Interviewer: The target is large ribosomal subunit protein uL11: MPPKKKKVTGLIKLQIQAGAANPAPPVGPALGQHGVNIMEFCKAYNAATESQRGWVIPVEITVYEDRSFTFITKTPPAAKMILKAAGVEKGSGEPHKTKVAKITRDQVREIATTKMPDLNANDLDQAEKIIAGTARSMGVTVEG

The starting minibinder is: QMYFESPEEALRAIGRIIRNLRRELRQFLREARENGEPIDREELRMLLEGLYFYRRQYLKYANQ

Computed backbone of the complex, before any changes:
Amino acid sequence: MPPKKKKVTGLIKLQIQAGAANPAPPVGPALGQHGVNIMEFCKAYNAATESQRGWVIPVEITVYEDRSFTFITKTPPAAKMILKAAGVEKGSGEPHKTKVAKITRDQVREIATTKMPDLNANDLDQAEKIIAGTARSMGVTVEG
Amino acid sequence: QMYFESPEEALRAIGRIIRNLRRELRQFLREARENGEPIDREELRMLLEGLYFYRRQYLKYANQ
């Protein structure tokens, strides 16, 4: 269906567990204010974020005058994804000197696949290099 | 997390959500009946759990 330019009547910004949107707060109250179909959003959000389960994913919901909506999801910053995969809370204050954790190439590939829509990369191999570089800049060693 | 300045605001907001979910549940059931398709159990569960949650919240604020 070709997009039509509709008049925007609202913008809703939320952070929702990937794959776990449901009518409970914050979703129900935010959408209920605008008369948007709550379950339609939950189903679409969950489908869009299923591969990212385990993360809290920011979403920006655009509401139109006919009470329809579109949304875009954003992924967590690569640094946060790397820290979670590495099992640590902080990177190194001196990354060249002190290594704080290790992640595997499989973990790098998983992060790169998830971040691909947000990265300026032409393919997964390039995205992996970007993620690996970010990990090294934080004192996280990439193995494998 | 729900943030309300007064019990009256909470009851209005929660009431609105309950009405929306009831409308959505009725539409969901009507569409399933008209199409003859098996009911999507995950969608039904979410609607019913949502309604149960907000009805409990409504009573909580109504008793304040």

How does it sit?

Designer: Two binder helices cover a proline-rich target loop and the neighbouring helices. On the first, Ile17 meets the target's Gly28 and Pro29, Leu21 meets Pro23 and Ile38, and Glu24 hydrogen-bonds to the backbone of Ile38 and Met39. On the second, Glu43 forms a salt bridge with the target's Lys43, Met46 and Leu47 lie against Met39, and Phe53 and Tyr54 cover Pro25. All structures and outcomes here are computed, not measured.

Interviewer: What does L47M+G50D do?

Designer: Predicted binding is sharply reduced, and no reliable pose remains. Leu47 rested on the target's Met39, while Gly50 grazed Pro23. Aspartate may force a charge against that proline, though the more flexible methionine could also contribute.

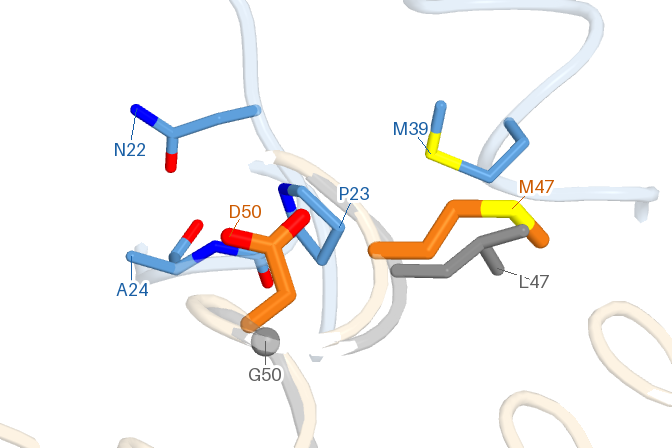
L47M+G50D overlaid on the earlier pose near target Asn22, Pro23, Ala24 and Met39, with old side chains gray, new ones orange and target residues blue. These views use one predicted model apiece and draw its polar contacts as dashes; a bond that most other predictions lack is treated as absent in the text.

Interviewer: And Q1Y+M2F?

Designer: It is far inferior by the score. Gln1 brushed the target's Pro25 and Pro26, and Met2 nestled against Pro25 and Pro29. Aromatic rings often suit prolines, but these two may be too bulky, and their placement is uncertain.

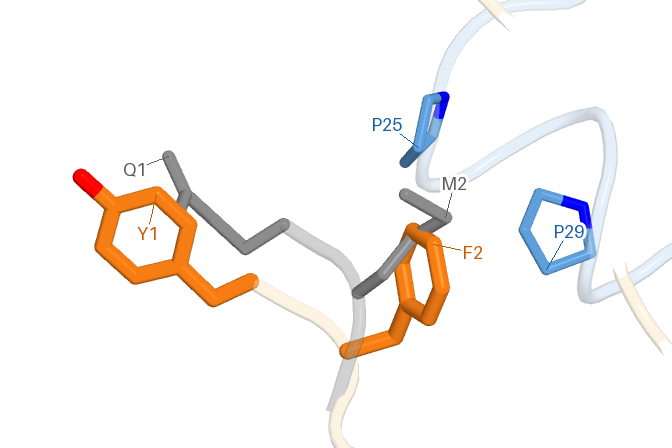
Q1Y+M2F beside target Pro25 and Pro29.

Interviewer: How about G50N+F53A?

Designer: The modelled interface deteriorates severely, leaving no dependable pose. Alanine removes the ring covering the target's Pro25, and asparagine adds a polar group near Pro23. Either could be responsible.

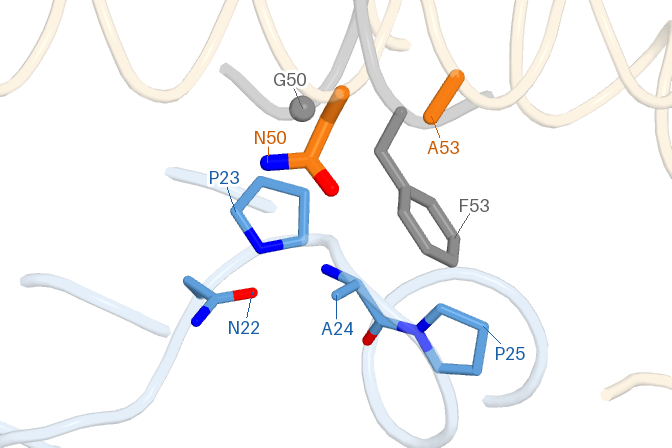
G50N+F53A near target Asn22, Pro23, Ala24 and Pro25.

Interviewer: What happens with R16T+Y54I?

Designer: This step is expected to hurt badly, with no convincing docking. Tyr54 lay along the target's Pro23, Ala24 and Pro25 and hydrogen-bonded to the Pro23 backbone. Isoleucine has neither its ring nor its hydroxyl. Arg16 only skimmed the target's Gly32 and Gln33, so tyrosine seems the greater loss.

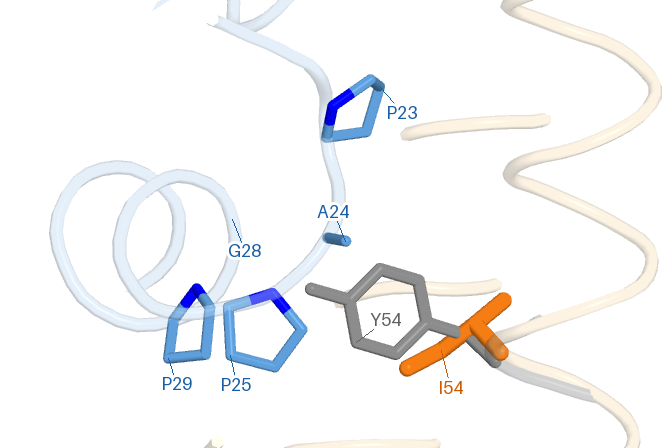
Y54I overlaid on the earlier pose near target Pro23, Ala24, Pro25 and Pro29.

Interviewer: And E43Q+M46F?

Designer: The pair is predicted to destabilize the complex greatly, and the pose becomes uncertain. Glutamine lacks the charge that paired with the target's Lys43. Phenylalanine may also fit poorly where flexible Met46 lay against Asn22, Pro23 and Met39.

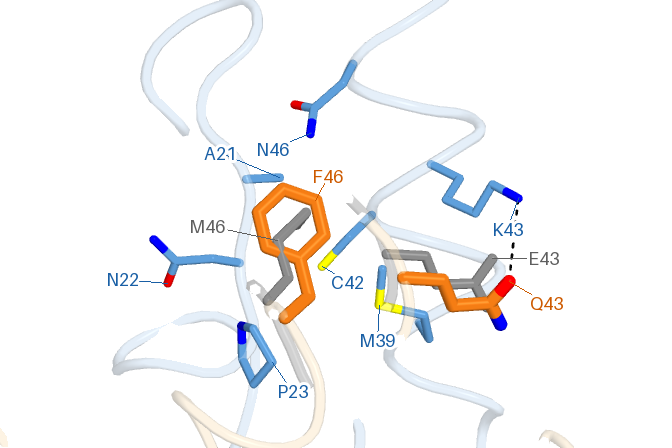
E43Q+M46F near target Asn22, Pro23, Met39 and Lys43.

Interviewer: What about I17V+L47F?

Designer: Predicted binding is improved, and this becomes the template. Val17 keeps the contacts with the target's Gly28 and Pro29, and Phe47 still meets Met39. Meanwhile, the binder's Tyr54 gains Pro29 and its Met46 loses Pro23. An aromatic face suits methionine's sulfur, and the smaller valine may let the helices settle differently, but their contributions cannot be separated.

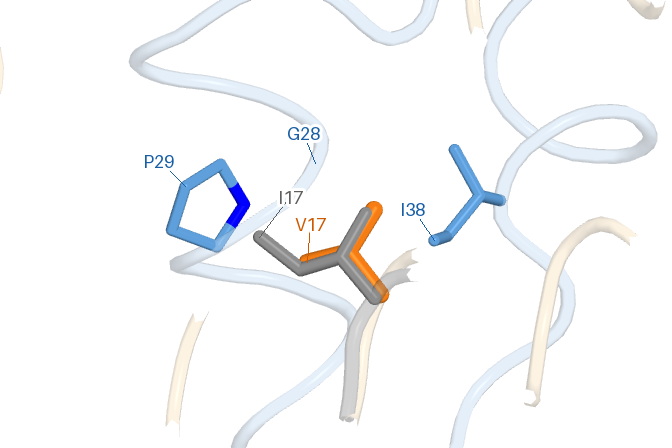
I17V beside target Gly28, Pro29 and Ile38.

Interviewer: How does R22E+F28A fare?

Designer: It is superior by the score, so both substitutions join the template. Neither binder position touches the target consistently, before or after, so the contacts do not explain the gain.

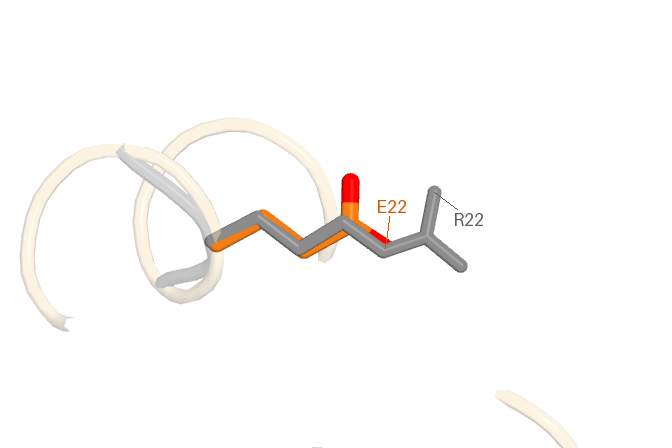
R22E, with no target residue close enough to draw.

Interviewer: And E24A+E43P?

Designer: The modelled interface deteriorates drastically, with no trustworthy pose. Alanine cannot reproduce Glu24's hydrogen bonds to the target's Ile38 and Met39 backbone. Glu43, by now touching Met39 as well as Lys43, gives way to an uncharged proline that may also distort the binder's helix.

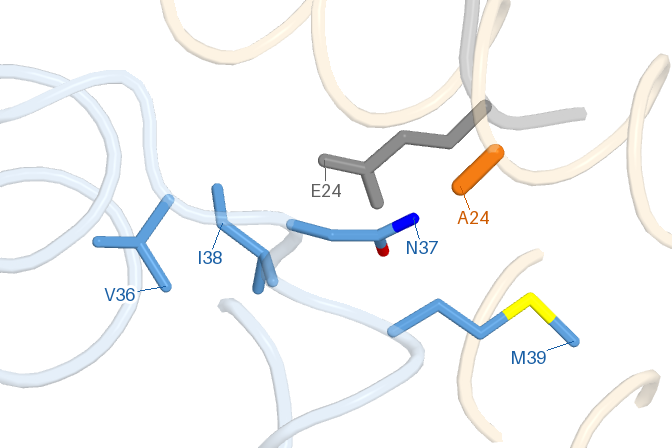
E24A beside target Val36, Asn37, Ile38 and Met39.

Interviewer: What does V17R+F47W do?

Designer: It is expected to hurt greatly, and the binder finds no clear placement. Arginine brings a long, charged chain to the target's Gly28 and Pro29, which offer no countercharge. Tryptophan may also be too large against Met39.

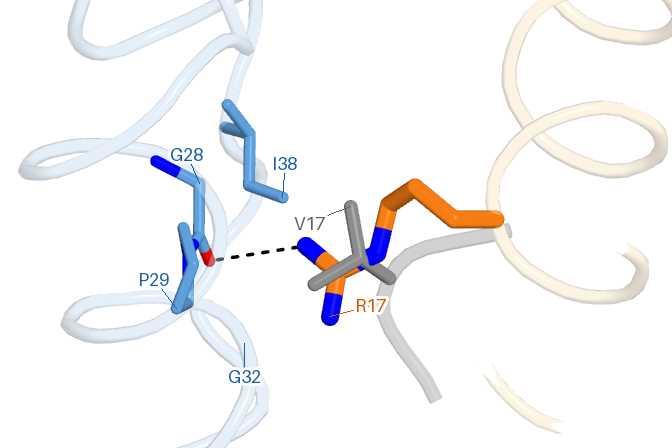
V17R near target Gly28, Pro29, Gly32 and Ile38.

Interviewer: And R16Y+E43M?

Designer: Predicted binding is much reduced, though a pose survives. The template's Arg16 now lies against the target's Gly32 and Gln33, whereas tyrosine keeps only Gly32. The binder's Met43 retains the target's Met39 but loses Lys43 and the salt bridge. Nonpolar contact there may be a poor replacement for the charge pair, though position 16 could share the cost.

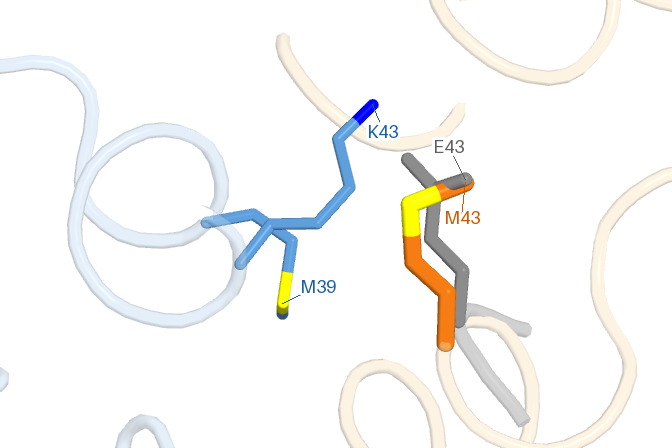
E43M beside target Met39 and Lys43.

Interviewer: What comes of E43Y+M46W?

Designer: This is far inferior to the template by the score and lacks a credible pose. Tyrosine cannot form the salt bridge to the target's Lys43. Tryptophan may crowd Asn22, Pro23 and Met39, all of which the binder's Met46 touches in the current template.

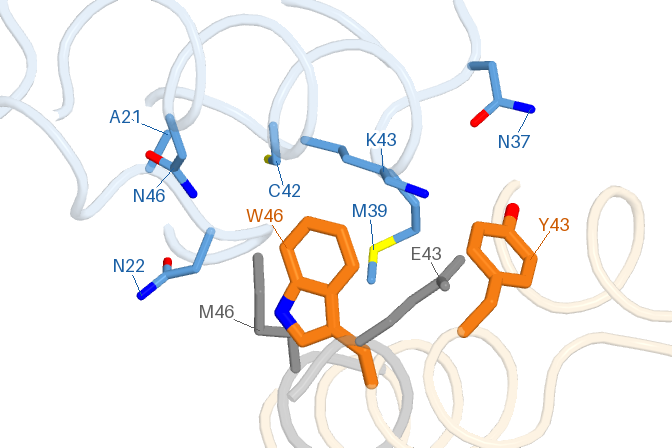
E43Y+M46W near target Asn22, Met39, Cys42 and Lys43.

Interviewer: How about E43K+F47Y?

Designer: These substitutions are predicted to destabilize the complex severely, leaving its arrangement unresolved. Lysine puts a like charge opposite the target's Lys43, probably turning attraction into repulsion. Tyrosine adds a hydroxyl near Met39, with an unknown effect of its own.

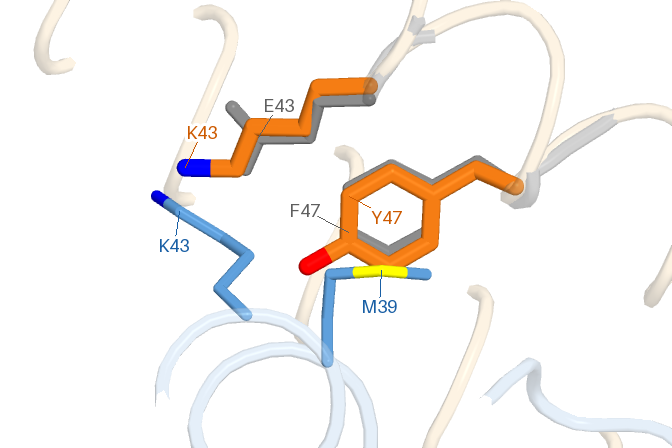
E43K+F47Y overlaid on the earlier pose near target Met39 and Lys43.

Interviewer: And R16L+Y54V?

Designer: Predicted binding is heavily reduced, and no pose can be trusted. Valine cannot supply Tyr54's hydrogen bond and is probably too small to span the target's Pro23, Ala24, Pro25 and Pro29. As with Y54I, though, the binder's Arg16 changes too, giving up its reach toward Gly32 and Gln33.

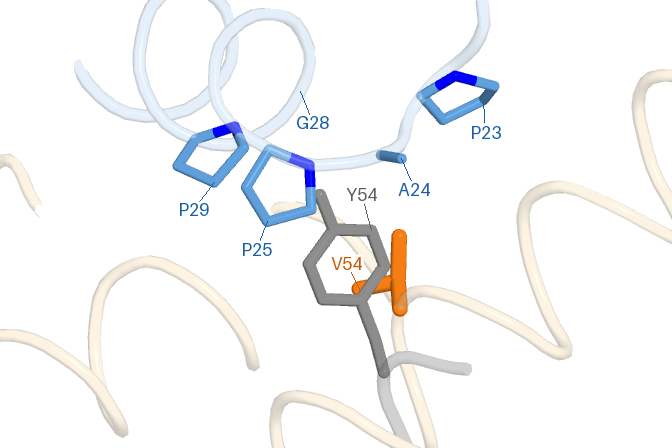
Y54V near target Pro23, Ala24, Pro25 and Pro29.

Interviewer: What happens with Y3H+Q57E?

Designer: The modelled interface improves, and both are carried into the template. Neither the old nor the new side chains make lasting contact with the target, so the reason is unclear.

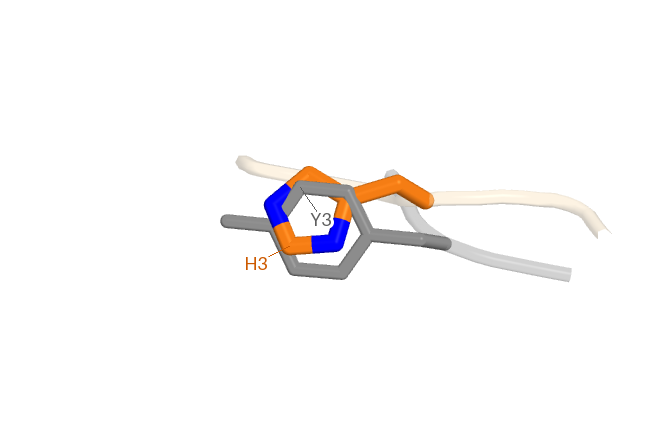
Y3H, with no target residue near enough to show.

Interviewer: And E49D+N63A?

Designer: Predicted binding is essentially unchanged, and the template stays. Both sit on the binder's second helix without persistent target contact, which is consistent with tolerating shorter side chains.

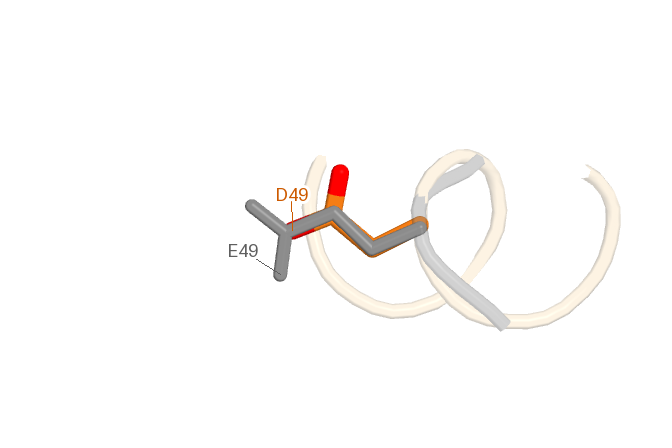
E49D, with no target residue within drawing range.

Interviewer: What about E31D+P38Q?

Designer: It is about level by the score and is not kept. Binder position 31, on the first helix, and position 38, in the connecting loop, stay off the interface in both versions.

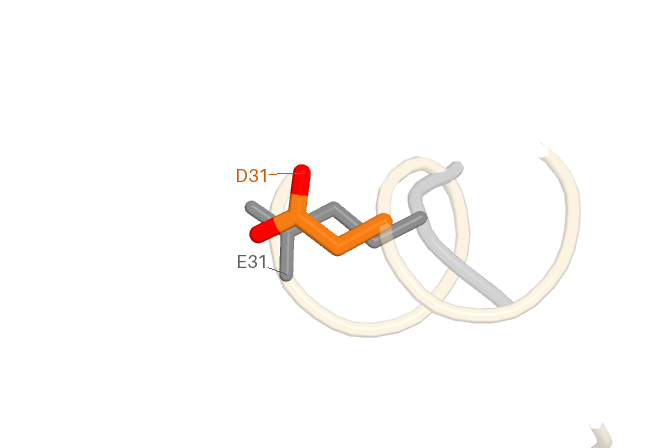
E31D, with no target residue close enough to appear.

Interviewer: Which design is best overall?

Designer: The one combining I17V+L47F, R22E+F28A and Y3H+Q57E. It is far superior to the start by the score, with a confidently predicted interface. Its sequence is: QMHFESPEEALRAIGRVIRNLERELRQALREARENGEPIDREELRMFLEGLYFYRREYLKYANQ

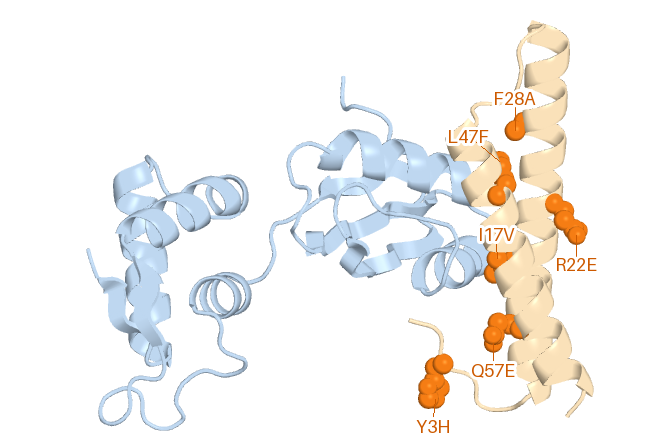
The final complex, with the target pale blue, the binder pale orange and side chains differing from the start as orange spheres.

Interviewer: What does this target want from a binder?

Designer: The predictions favor nonpolar cover for its prolines and Met39, secured by a few polar interactions. On the binder, that means Met2, Phe53 and Tyr54 over the prolines, a compact hydrophobic residue such as valine at 17, and Leu21 against the target's Pro23 and Ile38. Flexible Met46 and aromatic Phe47 cover the target's Met39, while Arg16 reaches Gly32 and Gln33.

The favored polar anchors are binder Tyr54 to the target's Pro23 backbone, Glu24 to the Ile38 and Met39 backbone, and Glu43 to Lys43. Every variant replacing one of these is much inferior by the score.

The predictions also argue against a charge at binder position 17, polar side chains in place of Gly50, large rings at 1, 2 or 46, going beyond phenylalanine at 47, and shrinking Phe53. Because every step pairs two substitutions, each of these preferences remains an inference.